Nanobody mutations at the surface of a DUF86 protein

The target was a DUF86 domain-containing protein from Bacteroidota, and the sequence used may represent a single domain of it.

Target sequence: MFPSNIELLKHILEEVSFVLSSTKEKDKTTVINDPVLSRAIVRSLEIIGEASAKVDPEFKILYPHIEWRKITATRNHLIHVYFGIDYDIVWDIIISKLPDLENDIAEIISAN

The binder was a nanobody (VHH), and both chains were numbered sequentially rather than by an antibody scheme.

Starting sequence: EVQLVESGGGLVQPGGSLRLSCVGSGRNFNRYPVGWYRQAPGQEPEFLARITLIGFTTYADSVKGRFTISRDLAKSTVYLQMDYLKPEDTAVYYCNAEGTSKRPDAWGQGTQVTVSS

Folding the sequences together gives this model.
Amino acid sequence: MFPSNIELLKHILEEVSFVLSSTKEKDKTTVINDPVLSRAIVRSLEIIGEASAKVDPEFKILYPHIEWRKITATRNHLIHVYFGIDYDIVWDIIISKLPDLENDIAEIISAN
Amino acid sequence: EVQLVESGGGLVQPGGSLRLSCVGSGRNFNRYPVGWYRQAPGQEPEFLARITLIGFTTYADSVKGRFTISRDLAKSTVYLQMDYLKPEDTAVYYCNAEGTSKRPDAWGQGTQVTVSS
């Protein structure tokens, strides 16, 4: 049995909450240079993208303010065979996108 | 708009304990991540602890092991249990409901904690 849309959103929220909490009050250099934390963050961003891809398209239409395609594409932007991880993109996602995503997902969950 | 009210501060001897409460207005409070901060006179505010809707918690190193953040969604309340208090814990303690790009953070008025022999 595949997870419901709400179960997928709960998984997304768990990963977003982990990333935001793990980076709270830390600067970019500290986060990127921590080999354990930086790998954990990248893994969480991959899980967010994978879970987002599994959410039904008809469900996504109900919440058009969420940038579903960008979230799903995050995984593709983070993994480069030859050049490694682009941590400037990772940091931008953490600072400018994840706080809004955390709020938006939590709102959907609390309304259902 | 979320409104926050802290309570539970007071005077306590070193080694003592206090439990602070942060009561939020409205049902939307429960979806906000909530943090506790403190500020002593002449110092920058200090992050202490953070809790989310799903109960994920984070602590500053300075209080890890002594402070515990918890949340009662039914009461729209977030708690900070403070154990083994020291004089350096003396400060005004604030709770914060974290904002987004579309709304600012909400802060309580603060509650004074004084640890003195």

The site was a mostly helical surface of the target, spanning parts of Leu13 to Glu25 and Pro99 to Ser110. All structures and effects described here were computed, not measured. Each round mutated the best design so far, called the parent.

The first round introduced T100A+R103G into CDR3. The starting design had no reliable pose, so neither old residue had known contacts. The predicted effect was negative. The variant could not be placed reliably either, leaving no structural explanation.

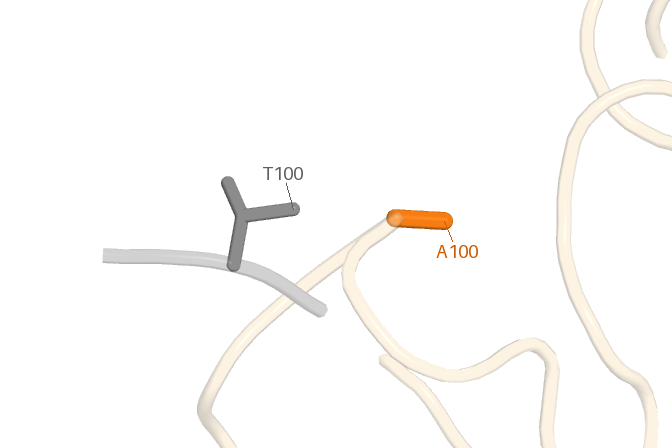
T100A, with the old binder laid onto the new pose and no target residue near enough to draw; close-ups show old side chains in gray, new ones in orange and target residues in blue. The close-ups each come from a single predicted structure, whose polar contacts are dashed; the description keeps to bonds found in a majority of the models.

Round two tried P33Y+F56L, in CDR1 and CDR2, on the same unplaced parent. By the model, this variant was less likely to bind. Its pose also remained uncertain.

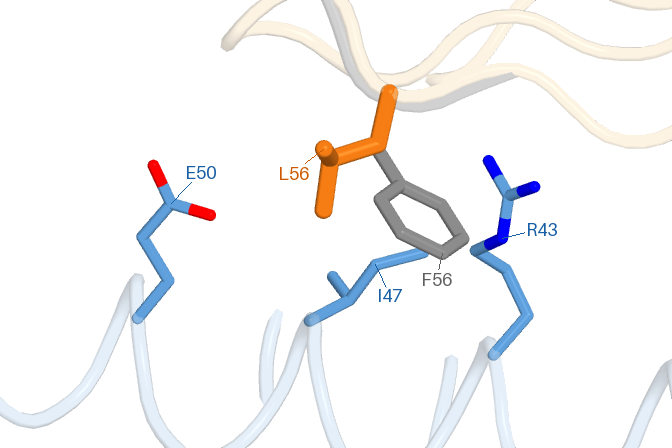
F56L near target Arg43, Ile47 and Glu50, with the old binder laid onto the new pose.

Round three made R31T+L53G, again in CDR1 and CDR2 and with no prior contacts to consult. The predicted effect was positive, and the variant became the parent. A pose emerged in which Thr31 rested against target Ala106, while Gly53 made no consistent contact. Removing bulk may have let the loops approach the helices, though neither mutation could be credited alone.

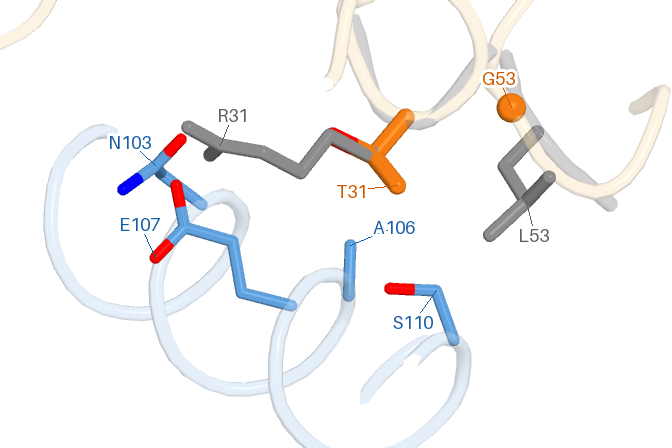
R31T+L53G, with target Asn103, Ala106, Glu107 and Ser110.

In round four, R50K+T100L replaced an arginine that hydrogen-bonded to target Ser21 and formed a salt bridge with Glu102, and a threonine lying against target Asp100 and Asn103. The model rated the variant much less likely to bind, and the pose became unreliable. Lysine keeps the charge but lacks arginine's broad hydrogen-bonding group, and leucine may have suited its polar neighbours poorly.

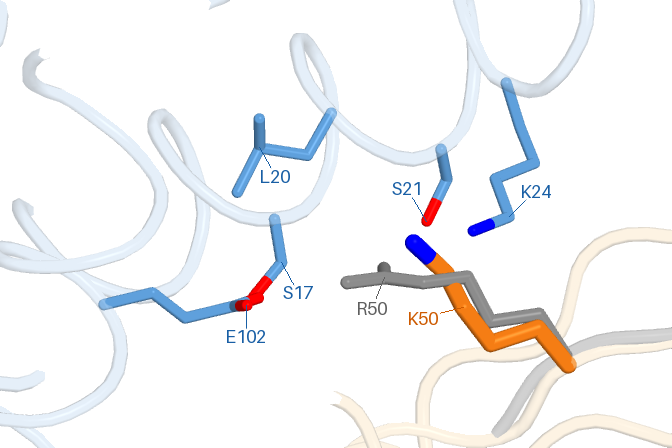
R50K among target Ser17, Leu20, Ser21, Lys24 and Glu102, with the variant laid onto the parent's pose.

Round five paired T58S+T100Y. Binder Thr58 had leaned on target Ser21, and Thr100 on target Asp100 and Asn103. The predicted effect was negative, with no dependable pose. Either the lost methyl group at 58 or the added ring at 100 could have been responsible.

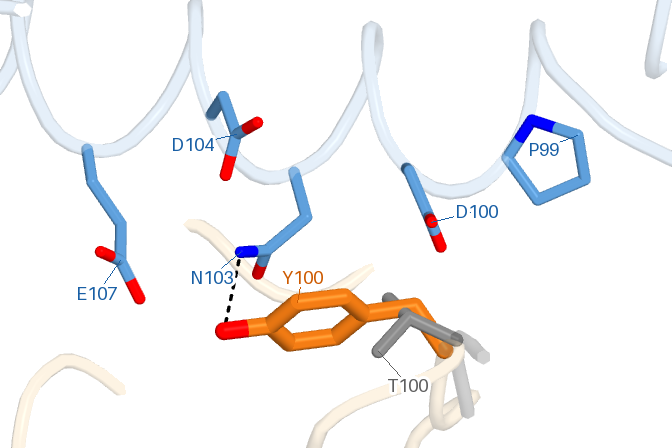
T100Y, with target Pro99, Asp100, Asn103, Asp104 and Glu107.

Round six made T31I, at the CDR1 residue touching target Ala106. This design was more likely to bind, by the model, and was carried forward. Ile31 kept that contact and also reached target Glu107, probably because its longer, nonpolar side chain covered more of the helix.

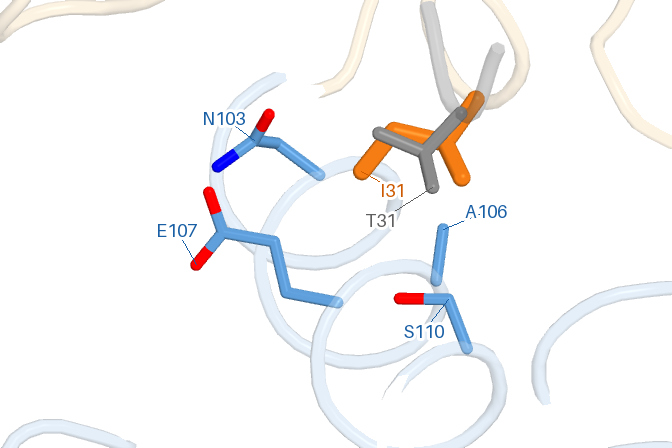
T31I beside target Asn103, Ala106, Glu107 and Ser110.

Round seven combined T52N+K102R. Thr52, in CDR2, had only grazed target Ser17, Ser21 and Glu102, while Lys102, in CDR3, had no lasting contact. The predicted effect was strongly positive, and both mutations entered the parent. Asn52 hydrogen-bonded to target Ser17 and Glu102, and Arg102 formed salt bridges with target Asp100 and Asp104. Binder Thr58 gained a hydrogen bond to target Ser21 as Arg50 lost its own, and also met target Lys24. The amide and the guanidinium group each seemed to reach partners that their predecessors could not hold, but their shares of the gain were not separated.

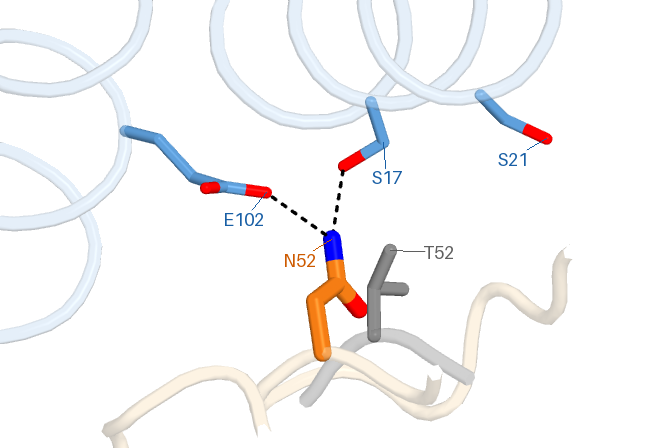
T52N, with target Ser17, Ser21 and Glu102.

Round eight tested F56L alone, replacing a CDR2 ring that lay across target Ser17, Phe18 and Ser21. The variant was far less likely to bind, by the model. Leu56 touched target Glu14 instead, and hydrogen bonds from binder Asn52 to target Ser17 and from binder Tyr37 to target Lys24 disappeared. A broad aromatic face apparently seated the loop in a way that leucine could not.

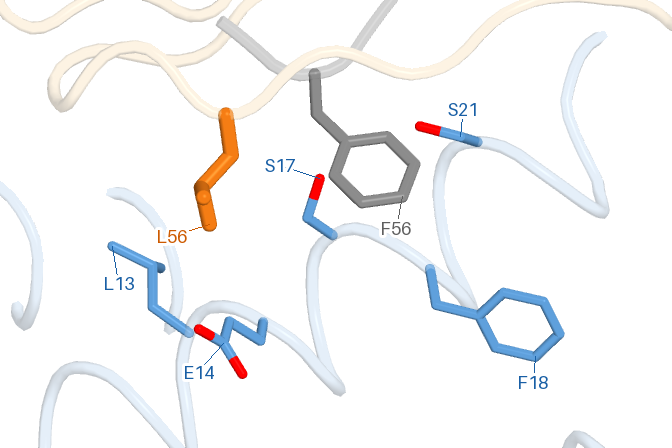
F56L against target Leu13, Glu14, Ser17, Phe18 and Ser21.

In round nine, E98S removed a CDR3 glutamate that formed a salt bridge with target Lys24 but also sat near the like-charged target Glu102. A large negative effect was predicted. Ser98 made no stable contact, and binder Asn52 lost its bond to target Glu102. The salt bridge was probably worth more than any relief from repulsion.

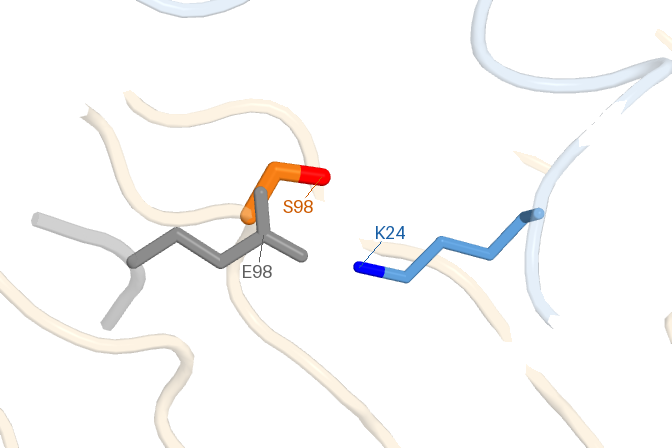
E98S, with target Lys24.

Round ten introduced N52I+T100S. Asn52 had bonded to target Ser17 and Glu102, and Thr100 had rested on target Asn103. Binding became much less likely in the model. The nanobody adopted a different pose, with Ile52 against target Ser17 and Phe18 and Ser100 just brushing target Glu102. Isoleucine cannot reproduce the amide's hydrogen bonds, which may have contributed.

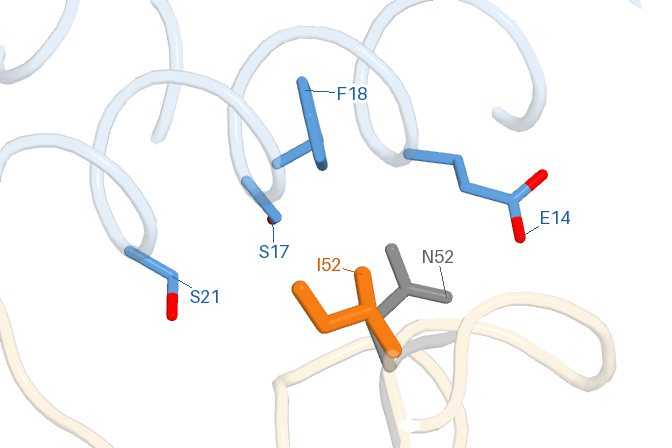
N52I near target Glu14, Ser17, Phe18 and Ser21, with the old binder laid onto the new pose.

Round eleven isolated T100S, at the threonine contacting target Asn103. The predicted effect was strongly negative. Ser100 only skimmed target Asp100 and Asn103, suggesting that threonine's methyl group supplied a close fit.

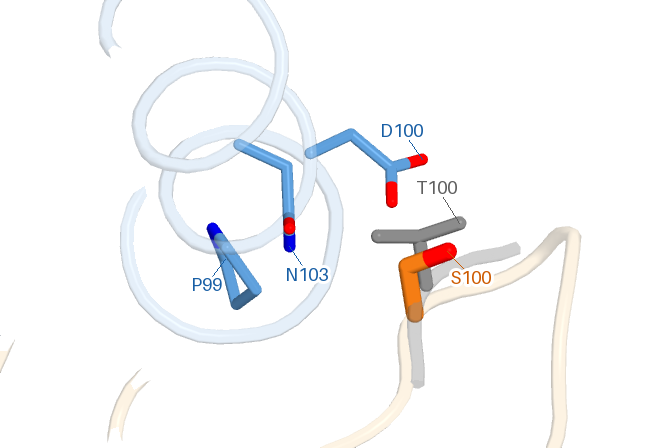
T100S, with target Pro99, Asp100 and Asn103.

Round twelve made T100Y+S101H. Besides the Thr100 contact with target Asn103, this altered Ser101, which bonded to target Asp100 through both backbone and side chain. By the model, the variant was far less likely to bind. Tyr100 gained a hydrogen bond to target Glu107, and His101 kept one to Asp100, but the backbone bond was lost. So were the salt bridges from binder Glu98 to target Lys24 and from binder Arg102 to target Asp100. The two larger side chains may have displaced CDR3, costing more than the new contacts returned.

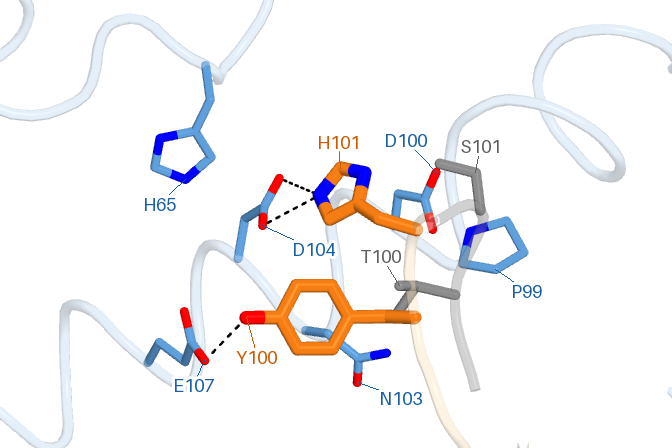
T100Y+S101H among target His65, Pro99, Asp100, Asn103, Asp104 and Glu107.

Round thirteen tested N52L, at the residue linking target Ser17 and Glu102. The predicted effect was large and negative. Leu52 lay against target Phe18, the pose shifted, and framework Tyr37 and Phe47 lost their respective contacts with target Lys24 and Glu25. Since leucine resembles asparagine in size, the missing polar group was the likely cause, consistent with the isoleucine variant.

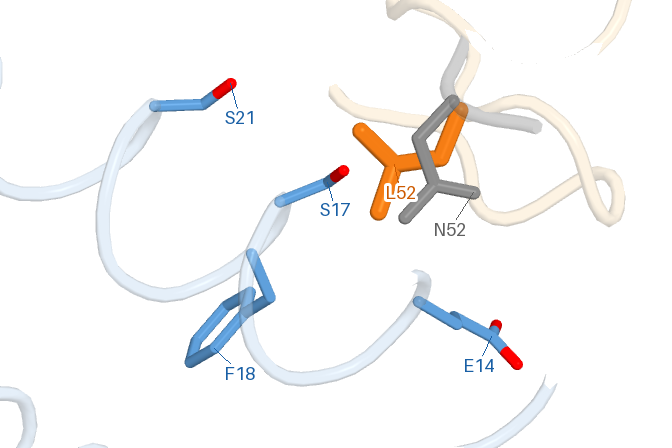
N52L near target Glu14, Ser17, Phe18 and Ser21, with the old binder laid onto the new pose.

Round fourteen combined P33L+E98R. Pro33 had lightly touched target Glu102, and Glu98 had paired with target Lys24. The model found binding far less likely and gave no trustworthy pose. Arginine would put a positive charge beside that lysine, although the leucine may also have interfered.

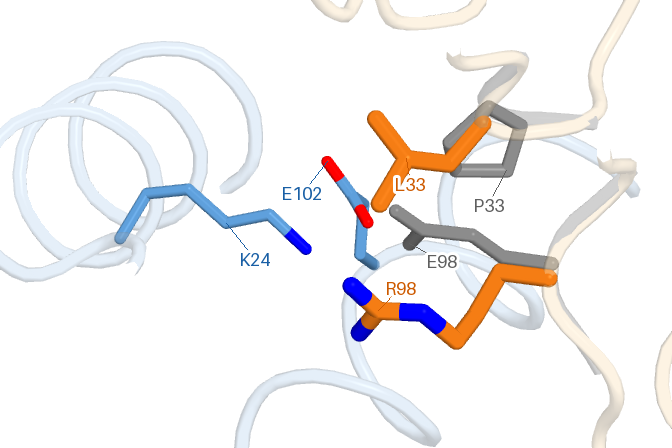
P33L+E98R near target Lys24 and Glu102, with the variant laid onto the parent's pose.

In round fifteen, N28A+E98W changed a CDR1 asparagine at the edge of target Glu107, along with the glutamate paired with target Lys24. The predicted effect was markedly negative. Ala28 had no regular contact, while Trp98 lay on target Leu20 and Lys24, and binder Asn52 lost its bond to target Glu102. Nonpolar contact seemingly could not replace the salt bridge, which every substitution at 98 had removed.

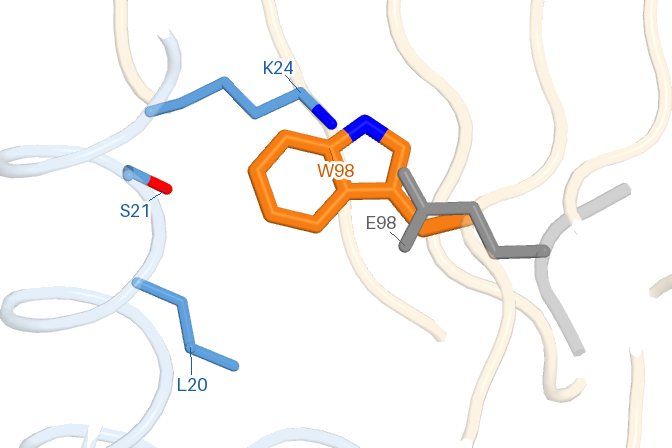
E98W, with target Leu20, Ser21 and Lys24.

Round sixteen made P33S, at the proline in marginal contact with target Glu102. This variant was much less likely to bind, by the model. Ser33 hydrogen-bonded to Glu102, but binder Asn52 no longer did, and framework Tyr37 lost its bond to target Lys24. Proline may have mattered by holding the shape of CDR1, which would also fit the tyrosine and leucine variants.

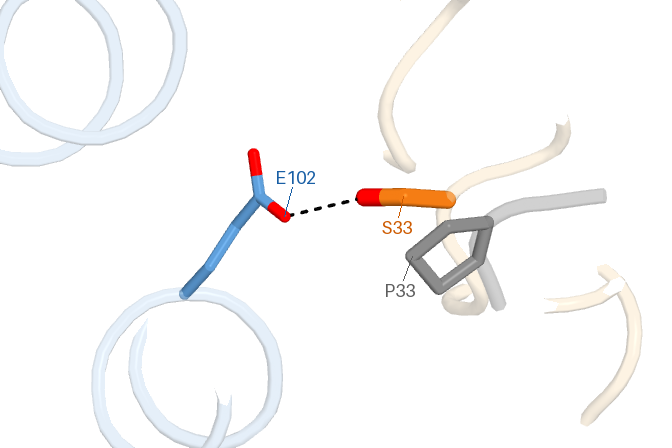
P33S, with target Glu102.

The best design was the parent established in round seven, carrying R31I+T52N+L53G+K102R. By the model, it was far more likely to bind than the starting design, and its interface was predicted with confidence.

Final sequence: EVQLVESGGGLVQPGGSLRLSCVGSGRNFNIYPVGWYRQAPGQEPEFLARINGIGFTTYADSVKGRFTISRDLAKSTVYLQMDYLKPEDTAVYYCNAEGTSRRPDAWGQGTQVTVSS

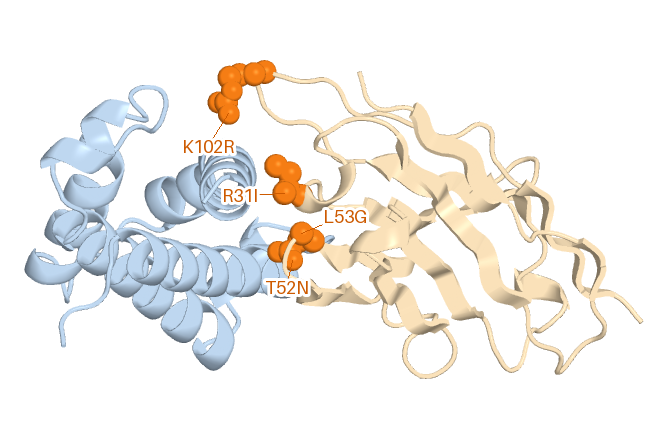
The final complex, with the target in pale blue, the binder in pale orange and side chains that differ from the start as orange spheres.

The predictions favored a binder that met this largely polar site with matched charges and hydrogen bonds. These came from an acid at 98 for target Lys24, an amide at 52 between target Ser17 and Glu102, and arginines at 50 for target Glu102 and at 102 for target Asp100 and Asp104. Close packing came from an aromatic ring at 56 over target Ser17, Phe18 and Ser21, isoleucine at 31 on target Ala106 and Glu107, and threonine at 100 on target Asn103. Binder Pro33 and Ser101 appeared worth keeping, as did Thr58 and framework Tyr37 and Phe47 around target Ser21, Lys24 and Glu25. The model disfavored nonpolar residues at 52, loss of the charge at 98, leucine at 56, and trimming or enlarging Thr100, although the larger residues there were tested only in combination. New contacts did not help when they came at the expense of this polar network.